Side-chain changes in a minibinder against a bacterial VWFA domain-containing protein

The target was a bacterial VWFA domain-containing protein.

Target sequence: MKTETGTTEIVYILDRSGSMSGLEKDTIGGFNAMVKKEKKTKKKAYVSTILFSDQAEVLHERIPLNKVPVLTEKEYYVCGCTALLDAVGGAVNHIAKIHSRMDPDEVPAKTIFVITTDGMENASKEYSYEDVHRVISKYQEKYKWEFLFIGANIDAAEEAERVGISRERAVNYVQDSIGCANVYEGITNAVCEAMQAPGPEAMRENLTRRKWDKKLRNDFAKRGRN

Starting binder sequence: SVKKIIKEIQELTEEVLDLLDGVNPVALIEMNEFNLNFRKAVKKNGGGLNEEKLKKIRELLKEAKEKAEKGEDVSEVLEEIDKTIEEIEKEQ

Structure prediction before any mutation:
Amino acid sequence: MKTETGTTEIVYILDRSGSMSGLEKDTIGGFNAMVKKEKKTKKKAYVSTILFSDQAEVLHERIPLNKVPVLTEKEYYVCGCTALLDAVGGAVNHIAKIHSRMDPDEVPAKTIFVITTDGMENASKEYSYEDVHRVISKYQEKYKWEFLFIGANIDAAEEAERVGISRERAVNYVQDSIGCANVYEGITNAVCEAMQAPGPEAMRENLTRRKWDKKLRNDFAKRGRN
Amino acid sequence: SVKKIIKEIQELTEEVLDLLDGVNPVALIEMNEFNLNFRKAVKKNGGGLNEEKLKKIRELLKEAKEKAEKGEDVSEVLEEIDKTIEEIEKEQ
């Protein structure tokens, strides 16, 4: 009863396309360090992890945070193209479907999606930009779901807007070991803060302050425009 | 009864969701939203929901199911369902 109303639904949508080559160890290490820190909050959360390239692979489906396993090279490897729209649209629809079938009193009060990509959409077959924009805008406005968009090699703010994510929820990073470490540090801060928020309104206020992505923005300002 | 109509709506909703899954992602989005809103309304009000509007939703879902089975456009039927659930929500 009480813990379900404070529960956070966490959805990671992580790029594993071929352009991530060379960052496998950084991604694995960053994800594991992130989950380790998230576990220390002792807050109830469910984690879904979707890895995408040509298609989306569901690595974790609503696993209790305390049971999320260590990520290894067996699970995270790179290949293929970038089916961003199918990955995002499919994930939002999947979570919405699960919530629509739950006891309303058990639906997590806070839902946050974290999307990473290192290239332009180029492989989706089911969802258009308009489709994803519609579903994200609806869930942001009506249910206060939050979406973070972290991009390399593209204008992250512009791409986020195309899919219905506010520009202030988008951030660019330099695609290297330093940038990748900063990405996972920023995500960790955002998600831990979301889990500790007393409700979806407080979660939204916290993200709007942009404390979570300050280091990312500063690093990109120094290195990304050069 | 109101309870019987509610159960029929829930069953029809599941059937329409299954028919749309993998076929029509826009309609699927709208049906997932309807399902959430309807289940919330039932939880909040139970047997106090407007019976005539519930009957309207049931008939609209039957129409949506028939159109989905034939591969026909369901967008107008789903818009009417959305309007009807909004009216129910306002009557709270």
């Amino acid at each position: 009863m009480k813990t379900e109303t404070g529960t956070t639904e966490i959805v990671y949508i992580l790029d594993r396309s071929g352009s991530m080559s060379g960052l496998e160890k950084d991604t694995i290490g960053g994800f594991n360090a992130m989950v380790k820190k998230e576990k220390k909050t002792k807050k109830k959360a469910y984690v879904s992890t979707i890895l995408f390239s040509d298609q989306a692979e569901v690595l974790h489906e609503r696993i209790p945070l305390n049971k999320v396993p260590v990520l290894t090279e067996k699970e995270y490897y790179v290949c293929g193209c970038t089916a961003l729209l199918d990955a995002v649209g499919g994930a939002v629809n999947h979570i919405a479907k699960i919530h629509s079938r739950m006891d309303p009193d058990e639906v997590p009060a806070k839902t946050i999606f974290v999307i990473t990509t290192d290239g332009m959409e180029n492989a989706s077959k089911e969802y258009s930009y308009e489709d994803v924009h519609r579903v994200i805008s609806k869930y942001q406005e009506k249910y206060k779901w939050e979406f973070l968009f972290i991009g390399a090699n593209i204008d992250a703010a512009e791409e986020a807007e195309r899919v219905g994510i506010s520009r202030e929820r988008a951030v660019n990073y330099v695609q290297d070991s330093i940038g990748c470490a900063n990405v996972y540090e920023g995500i960790t801060n955002a998600v831990c803060e979301a889990m500790q928020a007393p409700g979806p309104e407080a979660m939204r206020e916290n993200l709007t302050r942009r404390k979570w992505d300050k280091k990312l923005r500063n690093d990109f300002a120094k290195r990304g425009r050069n | 009864s109101v309870k019987k109509i509610i159960k029929e709506i829930q069953e029809l909703t599941e059937e329409v969701l299954d028919l749309l899954d993998g076929v029509n992602p826009v309609a699927l989005i709208e049906m997932n939203e309807f399902n959430l809103n309807f289940r919330k309304a039932v939880k909040k009000n139970g047997g106090g929901l407007n019976e005539e509007k519930l009957k309207k939703i049931r008939e609209l879902l039957k129409e949506a199911k028939e159109k989905a089975e034939k591969g026909e456009d369901v967008s107008e039927v789903l818009e009417e369902i959305d309007k009807t659930i909004e009216e129910i929500e306002k009557e709270q």

Every structure and outcome described here was computed, and none was measured.

The first step, E86->D in helix 4 of the binder, left predicted affinity about the same. Neither the glutamate nor the shorter aspartate made a lasting contact with the target. A salt bridge appeared elsewhere, between binder D18 and target R101, without evident benefit. The starting design remained the parent sequence.

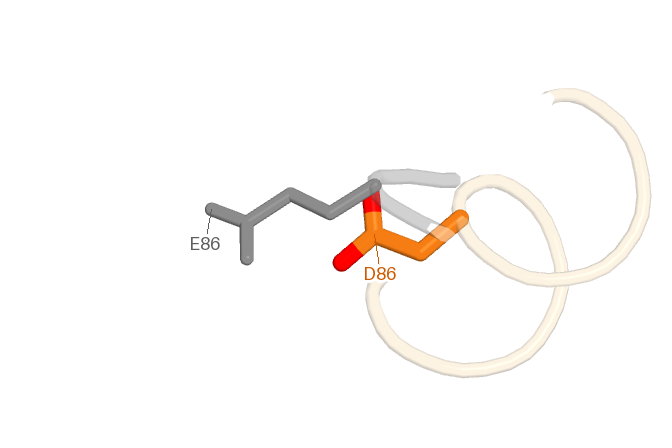
Close-up of E86->D, with no target residue near enough to be drawn; close-ups show the old side chain in gray, the new one in orange and target residues in blue. Each close-up shows one of several predicted models, with close polar atoms joined by dashes; the text follows the consensus of the predictions, so the two can differ.

With N37->A in helix 2, the binder was predicted to bind much better. The asparagine had hydrogen-bonded to target Y143, whereas alanine only grazed K142 and Y143. Binder N35 also lost its hydrogen bond to target S100, but binder V26 now rested against target Y127 and D131, and binder I29 against Y127. The smaller side chain may have let the helix settle into a fit worth more than those hydrogen bonds. A37 entered the parent sequence.

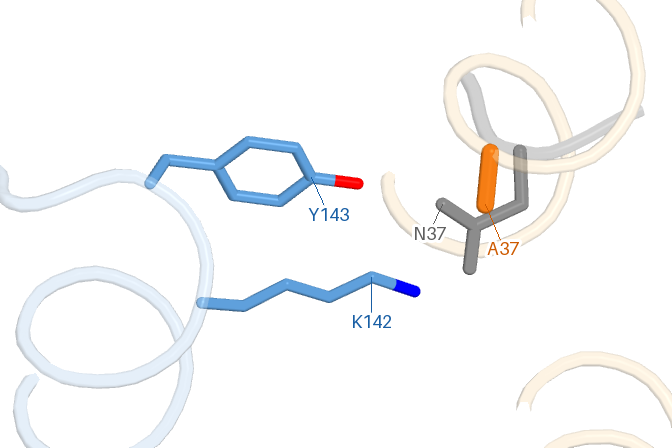
Close-up of N37->A with target K142 and Y143.

P25->V, at the start of helix 2, gave a poorer predicted binder. Valine lay against target Y127 as proline had, but binder V26 and I29 both lost touch with that tyrosine. Proline restricts the backbone and suits a helix's first turn, so it may have been positioning its neighbors. P25 stayed.

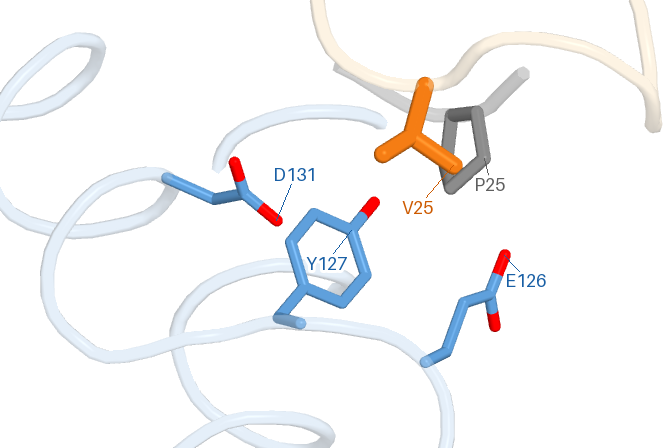
Close-up of P25->V with target E126, Y127 and D131.

E30->D in helix 2 made no appreciable difference to predicted binding. Both acids formed a salt bridge with target R134, whose long, flexible side chain could presumably meet either. The parent sequence kept E30.

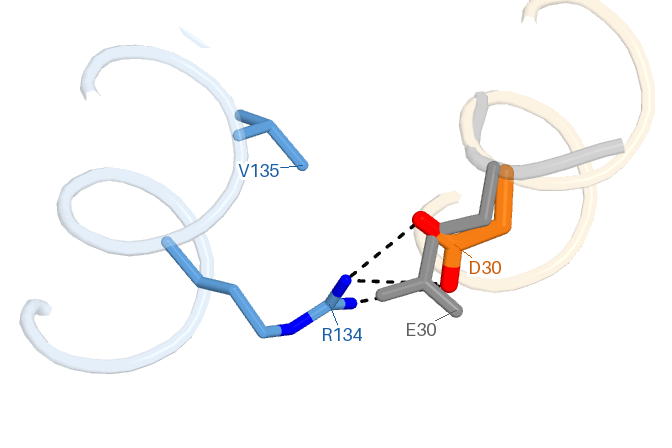
Close-up of E30->D with target R134 and V135.

After E89->D in helix 4, the modelled interaction got much weaker. The glutamate had formed a salt bridge with target K142, and with aspartate the binder could not be placed reliably on the target. Shorter reach and aspartate's lower preference for helices were possible causes, but there were no trustworthy contacts to check them against. The change was dropped.

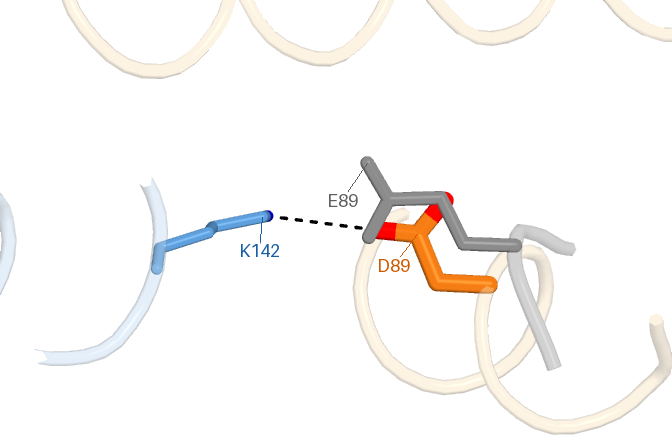
Close-up of E89->D with target K142.

K43->P in helix 2 brought a large predicted loss. The lysine had lain along a target loop at P104 and D105, forming salt bridges with D103 and D105. The proline variant had no dependable modelled arrangement. Proline removed the positive charge and, lacking a backbone amide hydrogen, probably disturbed the helix too; this step could not separate the two effects. K43 was retained.

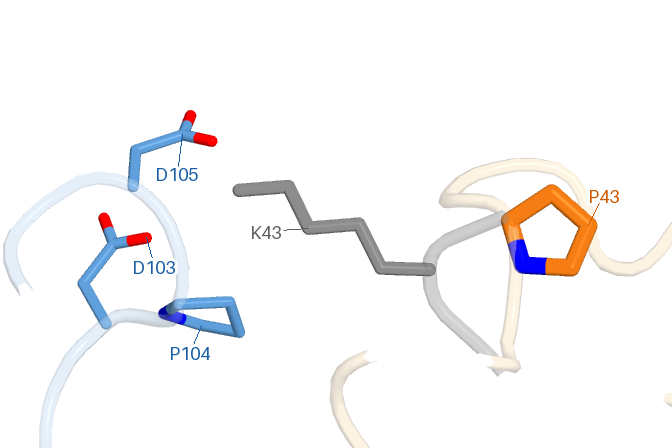
Close-up of K43->P with target D103, P104 and D105.

Predicted affinity decreased sharply with K40->E, also in helix 2. The lysine had only brushed target P104 and Y143, and glutamate brushed P104 alone. Farther away, binder V26 and I29 left target Y127, and I29 left N93. Binder L28 and N32 picked up contacts with N93, and binder D18 paired with target K97. A negative charge near the acidic D103 and D105 of the target may have pushed the helix into a less favorable position. The change was discarded.

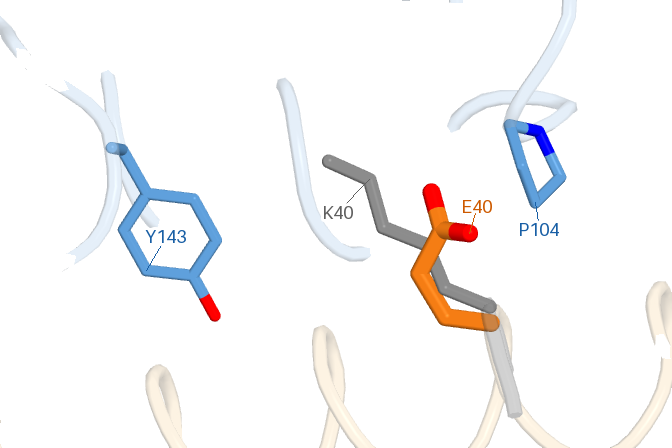
Close-up of K40->E with target P104 and Y143.

The P25->M variant was predicted to bind much worse. Where proline had sat against target Y127, the effect of methionine could not be traced, because the binder's placement became uncertain. As with valine, losing proline's backbone constraint was a plausible cause. The parent sequence was unchanged.

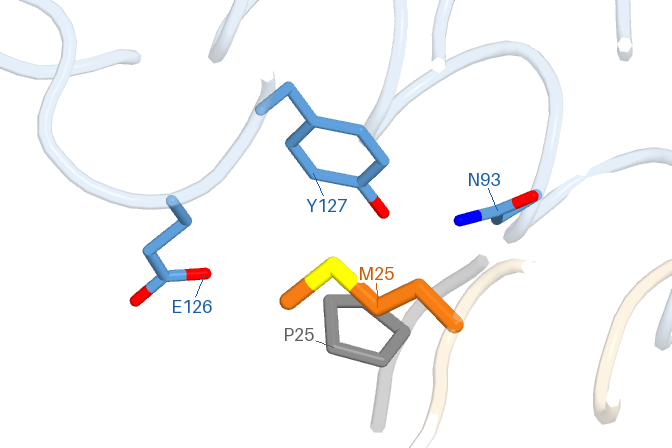
Close-up of P25->M with target N93, E126 and Y127.

L28->E in helix 2 produced a predicted gain. In the parent sequence, leucine made only glancing contact with target N93, while glutamate formed a salt bridge with target K97. An underused hydrophobic group beside a polar, positively charged patch had given way to a complementary charge, which likely explained the result. E28 was carried forward with A37.

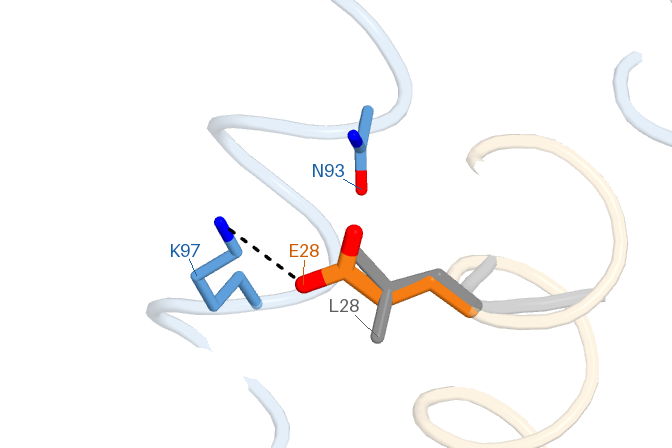
Close-up of L28->E with target N93 and K97.

With N32->L in helix 2, the modelled interaction stayed about as strong. Both residues nestled against target A96, K97 and S100, and leucine hydrogen-bonded to S100 through its backbone in place of the asparagine's bond. Binder V26 exchanged target Y127 for R134, and binder E33 gained a salt bridge with target K138. Filling this space seemed to matter more than polarity. N32 remained.

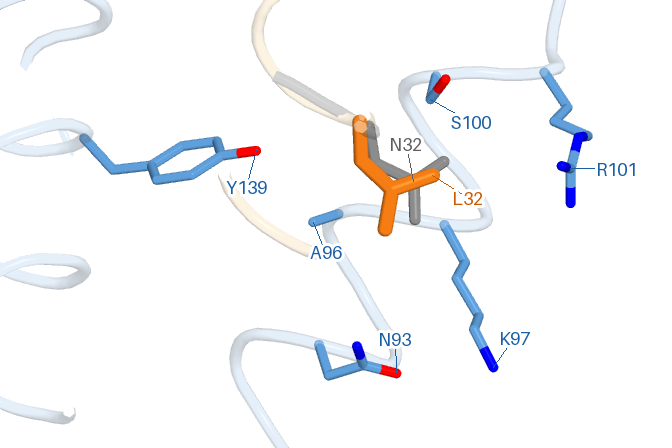
Close-up of N32->L with target N93, A96, K97, S100, R101 and Y139.

V26->E, early in helix 2, made a far poorer predicted binder. Valine had rested on target Y127 and D131, and the glutamate variant yielded no credible placement. Putting a carboxylate beside D131 probably cost both nonpolar contact and electrostatic compatibility, despite the nearby target R134. The valine was kept.

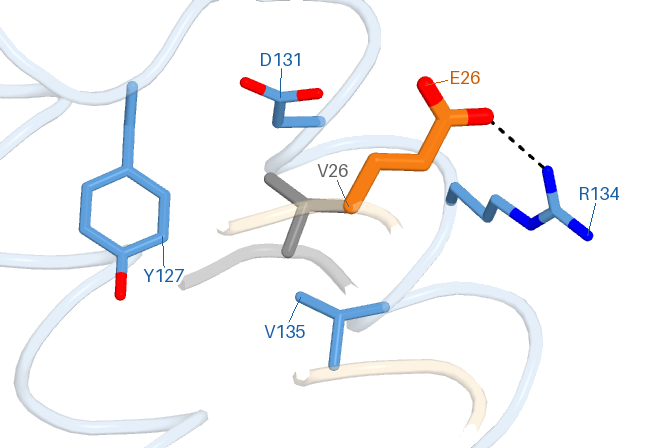
Close-up of V26->E with target Y127, D131, R134 and V135.

P25->L led to a steep decrease in predicted affinity. Leucine touched more of the target than proline had, adding N93, D131 and V135 to Y127. Binder E33 gained a salt bridge with target K138, but the bridges from binder E30 to target R134 and from binder E86 to K138 disappeared. Broader local contact evidently did not compensate for what proline supplied, perhaps a compact, rigid start to the helix. P25 stayed in place.

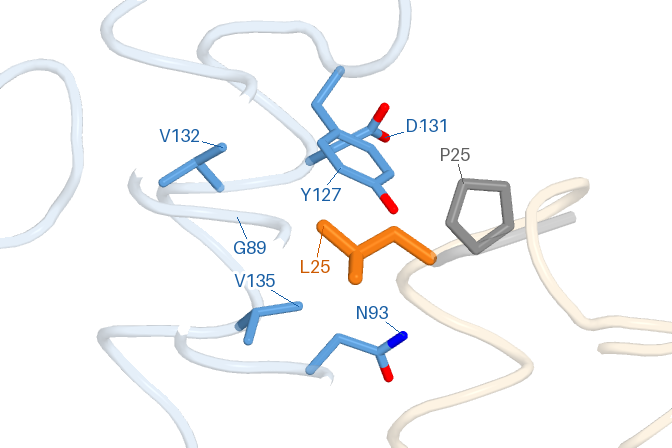
Close-up of P25->L with target G89, N93, Y127, D131, V132 and V135.

The binder carrying E89->Y was predicted to bind worse. Tyrosine gave up the salt bridge with target K142 and found no stable contact of its own. Binder D82 and E86 paired with K142 instead, and E86 released target K138. Together with the aspartate result, this suggested that both charge and reach mattered here, though the contacts did not explain why aspartate fared worse than tyrosine. E89 was retained.

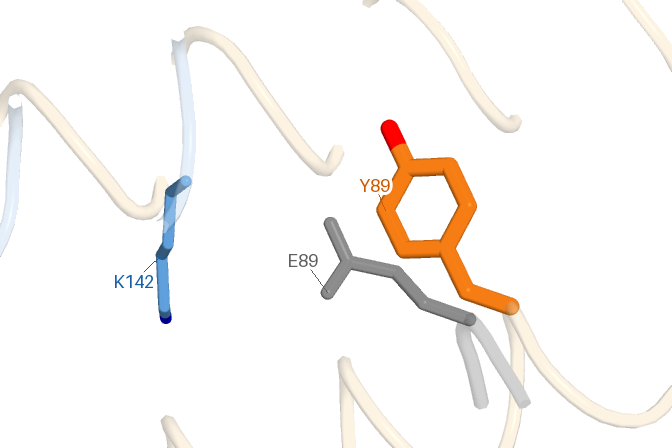
Close-up of E89->Y with target K142.

Predicted affinity increased with E33->G in helix 2. The glutamate had pressed against target K138, Y139, K142 and Y143, with a salt bridge to K142 and a hydrogen bond to Y143. Glycine instead hydrogen-bonded through its backbone to Y139 and Y143. Binder I29 gained a backbone hydrogen bond to Y139, while binder P25 and E30 added packing against target E126 and R134, respectively. Binder V26 lost target Y127, binder L36 lost Y143, and binder E86 lost K138. Glycine usually destabilizes a helix, but here removing the side chain apparently let the tyrosines reach the backbone. G33 joined the parent sequence.

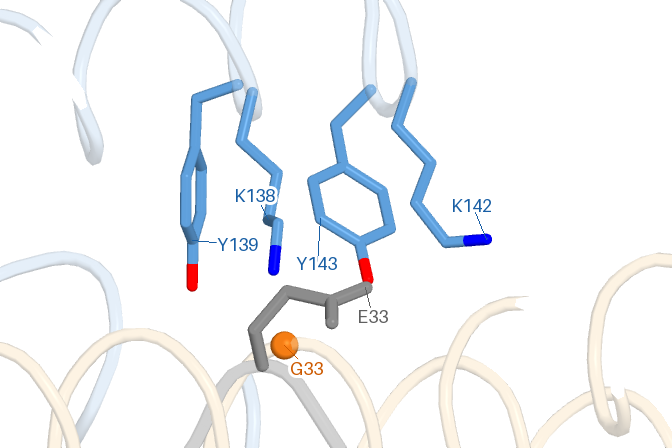
Close-up of E33->G with target K138, Y139, K142 and Y143.

E86->D, made in this newer parent sequence, left predicted binding essentially unchanged. Position 86 now formed a salt bridge with target K142, and either acid maintained it. Binder N35 gained a hydrogen bond to target S100, while binder P25 lost target E126 and binder L36 lost S100. E86 was kept.

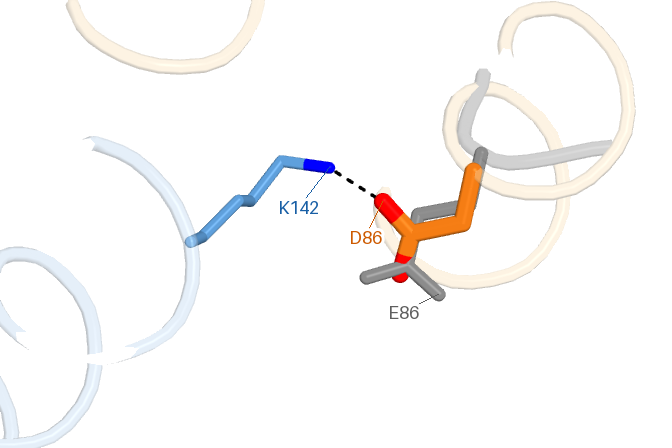
Close-up of E86->D with target K142.

The best design overall carried L28->E + E33->G + N37->A. It was predicted to bind much better than the starting design, and its interface was modelled with confidence.

Final binder sequence: SVKKIIKEIQELTEEVLDLLDGVNPVAEIEMNGFNLAFRKAVKKNGGGLNEEKLKKIRELLKEAKEKAEKGEDVSEVLEEIDKTIEEIEKEQ

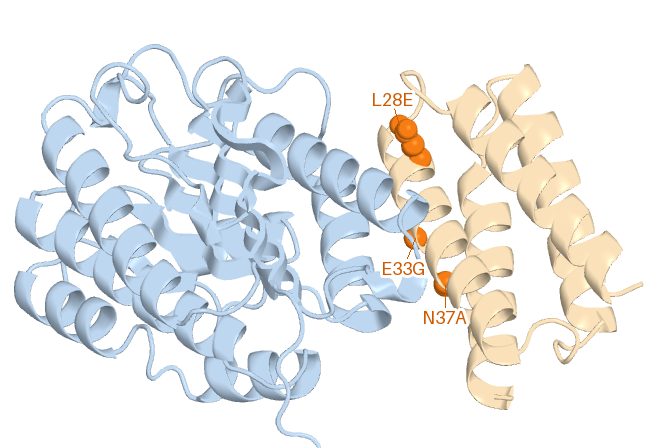
The whole final complex, with the target in pale blue, the binder in pale orange and the side chains that differ from the start as orange spheres.

For this target, the predictions favored an interface carried mainly by binder helix 2, with very small residues facing target Y139 and Y143: glycine at 33 and alanine at 37. Near target Y127 and D131, they favored proline at 25 and valine at 26. Binder position 32 accepted asparagine or leucine against target A96, K97 and S100. Binder I29, L36 and R39 supplied further contacts, though none was varied.

Around this center, the predictions favored complementary charges. On the binder, that meant glutamate at 28 for target K97, either acid at 30 for R134, either acid at 86 for K142, and lysine at 43 for D103 and D105. Binder D21, E79 and D82 also paired with target K97, R134 and K138, respectively, but were untested. Lysine at 40 and glutamate at 89 were preferred to their replacements, although neither was among the final design's main contacts. The changes to avoid, on these predictions, were larger hydrophobic residues at 25, glutamate at 26 or 40, proline at 43, and aspartate or tyrosine at 89.